A glutamate on the face of a helix sits at the centre of this binding site, with the end of a strand and a short loop alongside. The target is a YbaB/EbfC family nucleoid-associated protein from Glycomyces, possibly just one domain of it, and the binder is a nanobody. All the structures and binding outcomes here come from computation, and none from measurement.

Target sequence: MTDRNQSRPDPEAMMARLEQMERDAKATLEKYENLRAQAEAEAVEVTSEDGLLRVKLNADGKVTELGIDERAMRRRQTLGPAIIELIDTAKARHAERMTRMAQEMLGDDLDLSAILNRIQQQ

Starting nanobody: QVQLVESGGGLVQAGGSLRLACIASGRGSDNLPMAWFRQAPGKEREFVAAITGFVNIKYYGESVKGRFTISRDNAKNTVYLQMNRLKPEDTAVYFCAASRRYNSDVMSPSNYDFWGQGTQVTVSS

This is the structural model for those sequences.
């Protein structure tokens, strides 16, 4: 006849579930860390057409280098807007790269919007 | 008020080249982000190329990348589109557009505030 104990949680089944959850969490963390390491290796750098302005971002999308050639001072009236435009361009490229890297490493079955939100909020 | 006037369109044989110009004029017309769009009969308007207002970062649609070059001459307040290795599928009315906004989605027509009347480009076999 059927075993009536099946109506209660089996301690061994509960332990197996917890172990699976732990393995899944570790796998997710490793994927996230691999994405960060790849982003650090491929830092974004953008240069103005005339070569006088340059910006570089780190893996977190923060500006780490800003180069301003002395000749850029001839157009000081537009220097501020030009630098802002360069930084905005660099941040957009960083976001696109993060999306592309996540898609290539993790496939279509991952919630990419959650990953992108964490990266872009920096 | 900003006004855009396109020129340089015409009839050209496949494999040929053509250069479009877009002259911006009016108050507030300098240093604007500008773009080219095109529309063939029965099709939706397609992004071709864009150039940012201050540092000349350039963007291209996939169908024209490597064949078309966008550039700006600030002294003339003019943006050019150099079109090389033209194909019959490049046949369209080409529109110049400009925006007051920096670093917007350059490929969406809704992000551009000013438009020219367009110039016809026809590429024959």
């Amino acid at each position: 006849m059927t075993d009536r104990n099946q109506s209660r949680p089996d301690p061994e089944a509960m332990m197996a579930r917890l172990e699976q959850m732990e393995r899944d969490a570790k796998a997710t963390l490793e994927k996230y860390e691999n994405l960060r390491a790849q982003a650090e290796a491929e830092a974004v750098e953008v240069t103005s057409e005339d070569g006088l302005l340059r910006v570089k971002l780190n893996a977190d999308g923060k500006v780490t280098e800003l180069g301003i050639d002395e000749r850029a001072m001839r157009r000081r009236q537009t220097l501020g807007p030009a630098i802002i435009e360069l930084i905005d361009t660099a941040k957009a490229r960083h976001a696109e790269r993060m999306t592309r890297m996540a898609q290539e490493m993790l496939g279509d079955d991952l919630d990419l919007s959650a990953i992108l939100n964490r990266i872009q909020q920096q | 008020q900003v006004q855009l006037v396109e020129s340089g369109g015409g009839l050209v044989q496949a494999g040929g080249s053509l250069r479009l110009a877009c002259i911006a004029s009016g108050r507030g017309s300098d240093n604007l982000p500008m773009a080219w769009f095109r529309q063939a009969p029965g099709k939706e308007r397609e992004f071709v190329a864009a150039i940012t207002g201050f540092v000349n970062i350039k963007y291209y649609g996939e169908s024209v990348k490597g064949r078309f070059t966008i550039s700006r001459d600030n002294a003339k307040n003019t943006v050019y589109l150099q079109m090389n290795r033209l194909k019959p599928e490049d046949t369209a009315v080409y529109f110049c557009a400009a925006s007051r906004r920096y670093n917007s989605d350059v490929m969406s027509p809704s992000n551009y505030d000013f438009w020219g009347q367009g110039t016809q480009v026809t590429v024959s076999s």

Numbering runs sequentially along each chain, without an antibody scheme. At the start, the nanobody's CDR2 loop surrounds that glutamate, the target's Glu85, with Thr52, Gly53, Phe54 and Val55. The binder's Ile57 rests on the target's Thr89, while its Asn56 and Lys58 engage Glu49 in the target's loop. Each candidate is built on, and compared with, the best design so far, called the working design.

## Threonine at 55

With Val55→Thr in the nanobody's CDR2, is binding tightened or loosened? Tightened, according to the prediction.

Valine lies against the target's Ser48, Ala82 and Glu85, and pairs backbone to backbone with Glu49. Threonine has nearly the same shape, with a hydroxyl in place of one methyl. It keeps the pairing and the contacts with Ser48 and Ala82, touches Leu86, and hydrogen-bonds to Glu85 through both side chain and backbone. Giving the carboxylate a polar partner without adding bulk probably explains the gain. Thr55 joins the working design.

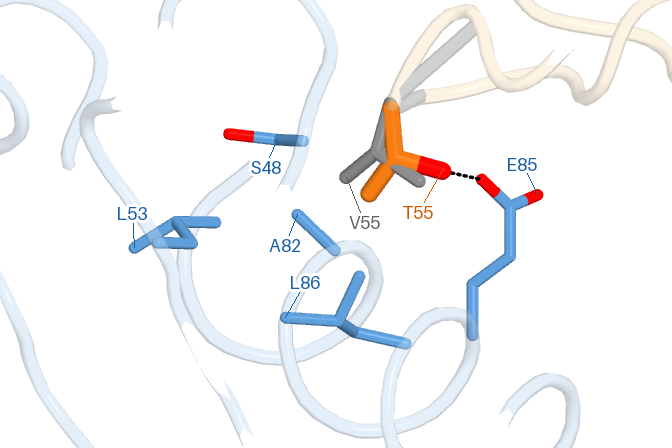
Val55→Thr, with the old side chain in gray, the new one in orange, and the target's Ser48, Ala82, Glu85 and Leu86 in blue. These views use one predicted model apiece and draw its polar contacts as dashes; some don't hold up in repeat predictions, and the text doesn't count them.

## Leucine at 54, glycine at 104

Does a candidate with Phe54→Leu in CDR2 and Ser104→Gly in CDR3 gain or lose affinity? It gains predicted affinity.

Leucine covers the target's Thr78, Pro81 and Ala82 as phenylalanine does, and keeps the backbone hydrogen bond to Glu85, but no longer presses against that residue. The binder's Ser104 only grazes Ala92, and glycine brushes Asp88, Thr89 and Ala92. Leucine may fit this shallow patch more comfortably, or glycine may let CDR3 settle, but their contributions cannot be separated. Both substitutions are carried forward.

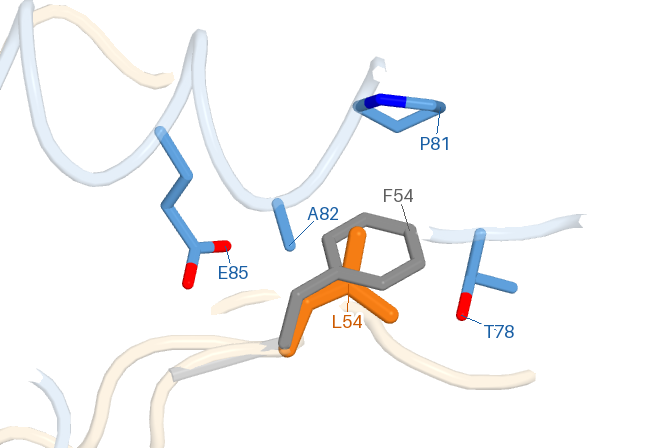
Phe54→Leu beside the target's Thr78, Pro81, Ala82 and Glu85.

## Asparagine at 57

How would you characterise the outcome of Ile57→Asn in CDR2? The model predicts impaired binding.

Asparagine keeps isoleucine's contact with the target's Thr89 and adds a hydrogen bond to the backbone of Thr47. Nearby, the binder's Tyr59 gains packing and a hydrogen bond with Thr89, and the backbone of its Lys58 bonds to Arg93. However, Tyr102 in CDR3 loses its packing on the target's Glu85 and Asp88 and its hydrogen bond to Thr89. That loss may outweigh the gains, so Ile57 stays.

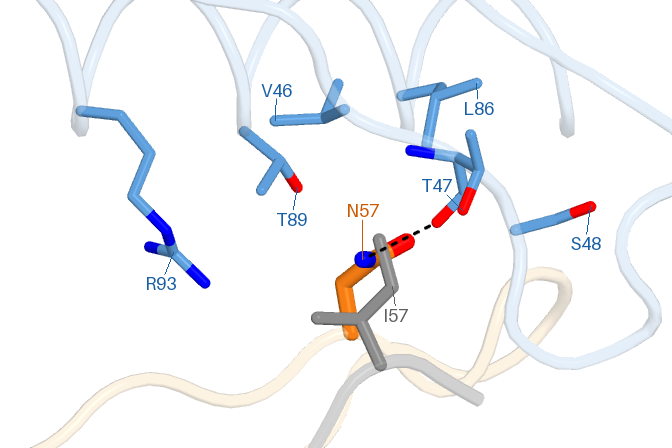
Ile57→Asn among the target's Val46, Thr47, Ser48, Thr89 and Arg93.

## Arginine at 55, asparagine at 102

If you introduce Thr55→Arg in CDR2 and Tyr102→Asn in CDR3, does binding go down? Yes, predicted binding drops steeply, and no reliable complex emerges.

In the working design, Thr55 nestles between the target's loop and helix, while Tyr102 lies along Glu85 and Asp88 and bonds to Thr89. Arginine's charge suits an acidic neighbourhood, but it may be too long for the space. Asparagine lacks tyrosine's reach and broad ring. Either substitution could be responsible, and neither is kept.

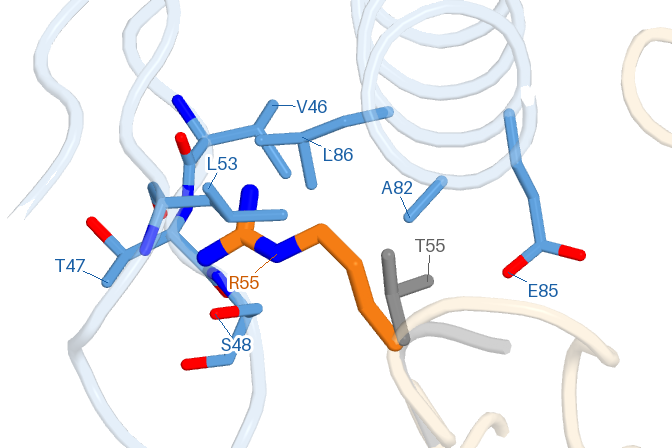
Thr55→Arg laid onto the working design's pose, near the target's Ser48, Ala82, Glu85 and Leu86.

## Glutamate at 52, glycine at 102

Do Thr52→Glu in CDR2 and Tyr102→Gly in CDR3 tighten or loosen binding? They loosen it greatly in the model, which cannot place the nanobody with confidence.

The binder's Thr52 touches and hydrogen-bonds to the target's Glu85, so a glutamate here would bring like charges together. Glycine at 102 removes the whole side chain that rests on the helix. Both are plausible causes, and the working design remains as it is.

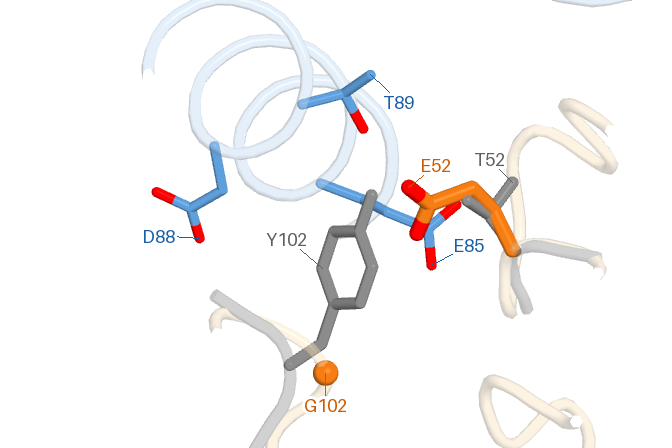
Tyr102→Gly and Thr52→Glu laid onto the working design's pose, with the target's Glu85, Asp88 and Thr89.

## Aspartate at 59

Does the Tyr59→Asp candidate, altered at the end of CDR2, gain or lose affinity? It is predicted to gain affinity.

Tyrosine barely reaches the target's Thr89, whereas aspartate forms a salt bridge with Arg93. The binder's Lys58 also bonds to Arg93 through its backbone, and Ile57 picks up the target's Ser48, although Thr55 slips away from Leu86. Exchanging a loosely engaged ring for a complementary charge is the likely benefit. Much of the site is acidic, but this end offers a positive partner. Asp59 enters the working design.

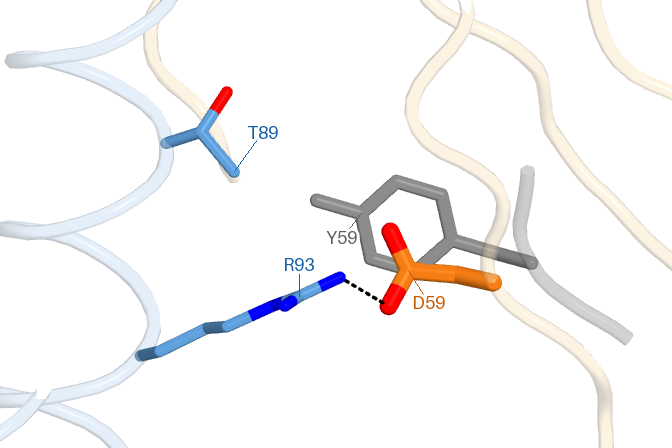
Tyr59→Asp next to the target's Thr89 and Arg93.

## Asparagine at 105

What is the outcome of Asp105→Asn in CDR3? Computed binding is essentially unchanged.

Both side chains only skim the target's Ala92. They are similar in size, and removing the negative charge seems to matter little at the rim of the interface. The working design keeps Asp105.

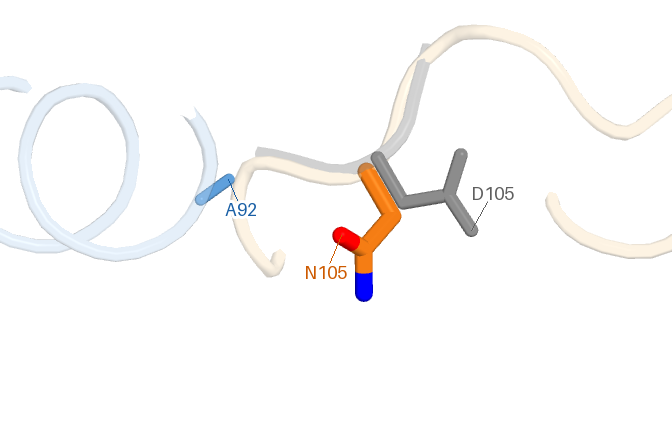
Asp105→Asn near the target's Ala92.

## Lysine at 54, glycine at 102

So with Leu54→Lys in CDR2 and Tyr102→Gly in CDR3, does binding go down? Yes, it is predicted to fall sharply, with no convincing docked arrangement.

Lysine would put a charge on the largely nonpolar patch that leucine covers, formed by the target's Thr78, Pro81 and Ala82. Glycine gives up tyrosine's contacts with Glu85, Asp88 and Thr89. Each candidate lacking Tyr102 has fared badly, which suggests the tyrosine matters, but each also carries a second substitution. Neither change is adopted.

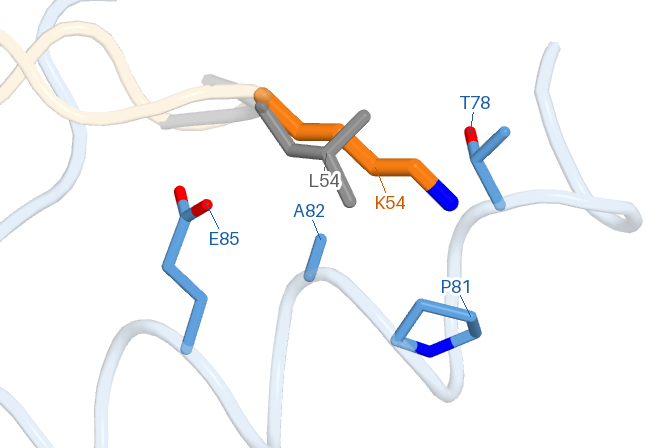
Leu54→Lys laid onto the working design's pose, beside the target's Thr78, Pro81, Ala82 and Glu85.

## Leucine at 57

With Ile57→Leu in CDR2, is binding tightened or loosened? Seemingly neither, going by the prediction.

In the current working design, isoleucine spans the target's Val46, Thr47, Ser48 and Thr89. Leucine keeps all of these except Thr47. Taken with the asparagine result, this suggests that hydrophobic bulk matters more here than the exact branching. Ile57 is retained.

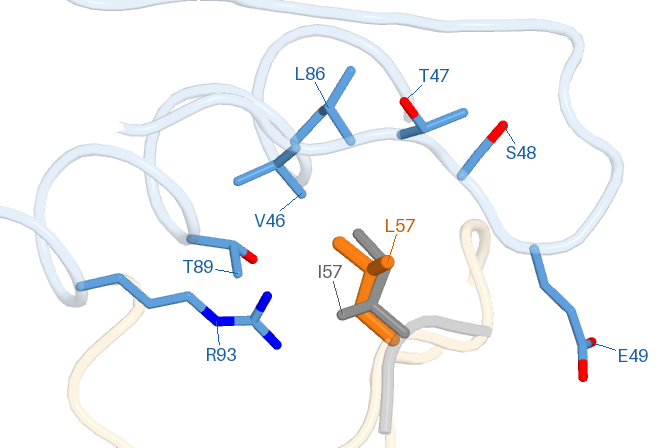
Ile57→Leu among the target's Val46, Thr47, Ser48 and Thr89.

## Tyrosine at 104

Does Gly104→Tyr in CDR3 make the nanobody gain or lose affinity? It loses predicted affinity.

Glycine makes only glancing contact with the target's helix. Tyrosine packs against Asp88 and Ala92 and hydrogen-bonds to Asp88, so the contacts alone do not explain the decline. The ring may carry a cost in loop conformation that the smaller serine and glycine avoid. Gly104 stays.

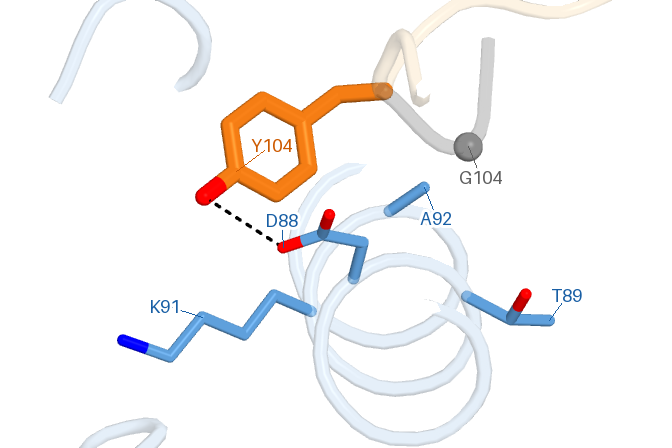
Gly104→Tyr beside the target's Asp88, Thr89, Lys91 and Ala92.

## Aspartate at 52

How would you describe the effect of Thr52→Asp in CDR2? Modelled binding is severely impaired, and no trustworthy pose is found.

Threonine's hydroxyl can donate a hydrogen bond to the target's Glu85. Aspartate is ordinarily unable to do so, and would probably repel the carboxylate. Because this substitution comes alone, it shows that a change at 52 is enough to upset the predicted complex. The working design keeps Thr52.

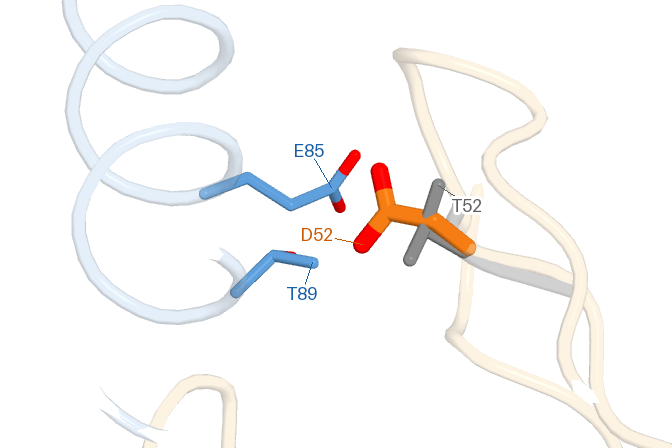
Thr52→Asp laid onto the working design's pose, near the target's Glu85 and Thr89.

## Valine at 54

If you put Leu54→Val into CDR2, does binding go down? Yes, the model has it dropping.

Valine keeps the contact with the target's Ala82 and the backbone hydrogen bond to Glu85, and now packs against Glu85 as well. It loses Thr78 and Pro81, which both leucine and phenylalanine reach. The shorter side chain apparently leaves too much of this patch uncovered, and Leu54 stays.

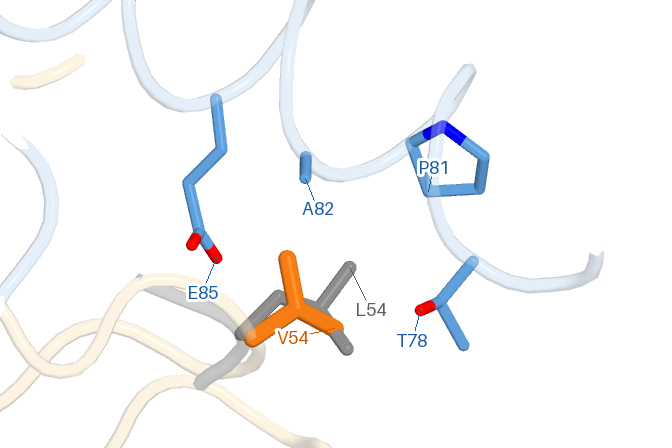
Leu54→Val beside the target's Thr78, Pro81, Ala82 and Glu85.

## Valine at 52, glutamine at 57

With Thr52→Val and Ile57→Gln, both in CDR2, is binding tightened or loosened? Much loosened, the prediction says, and the nanobody's placement becomes uncertain.

Valine mimics threonine's shape but has no hydroxyl for the target's Glu85. Glutamine puts a polar amide where isoleucine packs between Val46 and Thr89. The result fits a need for a hydrogen-bond donor at 52 or for a hydrophobic residue at 57, without distinguishing them. Both substitutions are set aside.

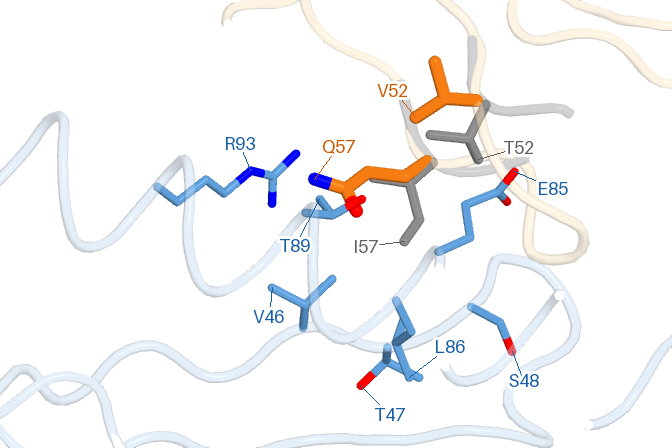
Ile57→Gln and Thr52→Val laid onto the working design's pose, with the target's Val46, Thr47, Ser48, Glu85 and Thr89.

## Lysine at 55

Does the candidate with Thr55→Lys in CDR2 gain or lose affinity? It loses a great deal of predicted affinity, and the model settles on no dependable complex.

Lysine might seem a natural partner for the target's Glu49 or Glu85. Yet threonine fits closely against Ser48 and Ala82, with its backbone bonded to both glutamates. A long, charged side chain probably cannot be accommodated without disturbing that arrangement, a reading that also fits the arginine candidate. Thr55 remains.

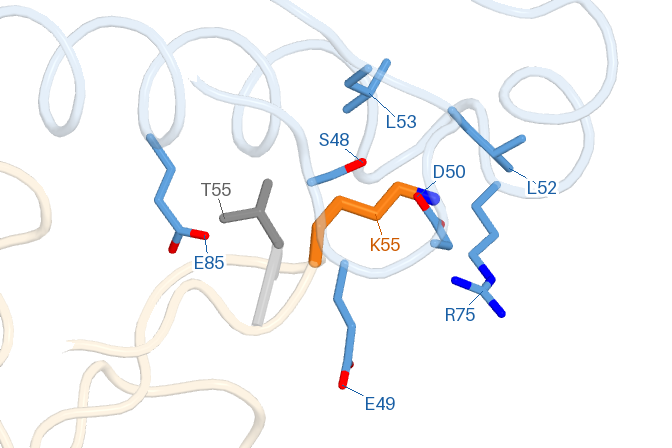
Thr55→Lys laid onto the working design's pose, near the target's Ser48, Glu49, Leu53 and Glu85.

## Proline at 58

What does Lys58→Pro in CDR2 do to binding? It is predicted to impair it heavily, leaving no credible pose.

Lysine forms a salt bridge with the target's Glu49 and a backbone hydrogen bond to Arg93. Proline has no charge, lacks a backbone NH and restricts the chain's shape. It could therefore both remove the salt bridge and distort the segment carrying the binder's Ile57 and Asp59. Lys58 is kept.

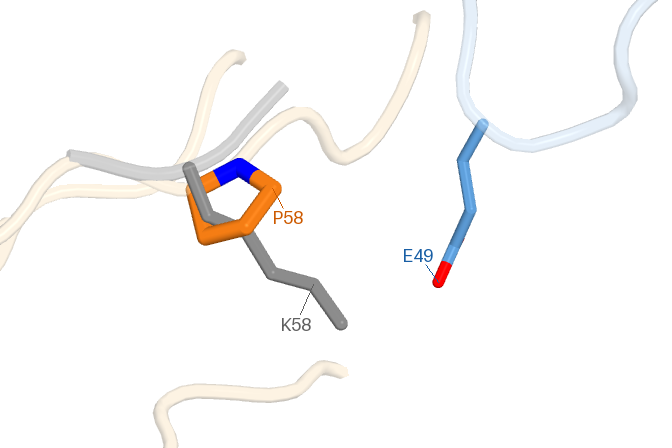
Lys58→Pro laid onto the working design's pose, next to the target's Glu49.

## What the target wants

The best design overall carries Phe54→Leu, Val55→Thr, Tyr59→Asp and Ser104→Gly. Its predicted binding is far better than the starting nanobody's, though confidence in the modelled interface is only moderate.

Final nanobody: QVQLVESGGGLVQAGGSLRLACIASGRGSDNLPMAWFRQAPGKEREFVAAITGLTNIKDYGESVKGRFTISRDNAKNTVYLQMNRLKPEDTAVYFCAASRRYNGDVMSPSNYDFWGQGTQVTVSS

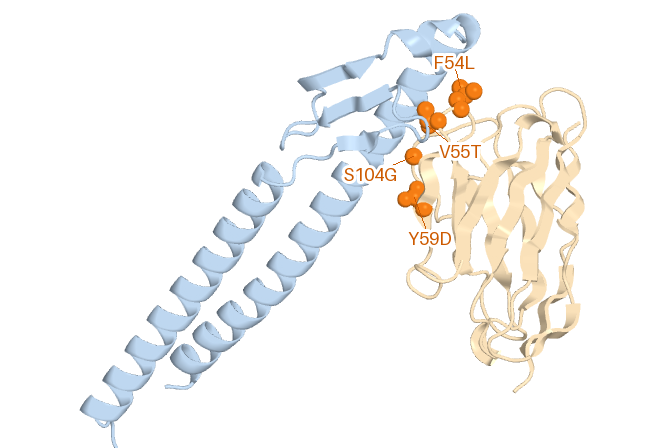
The whole final complex, with the target in pale blue, the nanobody in pale orange, and the side chains that differ from the start as orange spheres.

The predictions favor an interface carried by CDR2 and organised around the target's Glu85. Small hydroxyl-bearing side chains suit binder positions 52 and 55, supported by backbone hydrogen bonds from residues 53 to 55. Position 54 appears to need a hydrophobic residue long enough to reach the target's Thr78 and Pro81, and 57 suits isoleucine or leucine.

On the flanks, the favored arrangement has the binder's Asn56 and Lys58 facing the target's Glu49, and its Asp59 facing Arg93. In CDR3, Tyr102 seems worth preserving, although it is never changed alone. Position 104 does well small, and 105 accepts aspartate or asparagine.

The predictions argue against an acid at 52, a long basic side chain at 55, proline at 58, valine at 54, asparagine at 57 and tyrosine at 104. They favor an added charge where it has both a partner and room, and an extra hydrogen bond only where the rest of the interface still fits.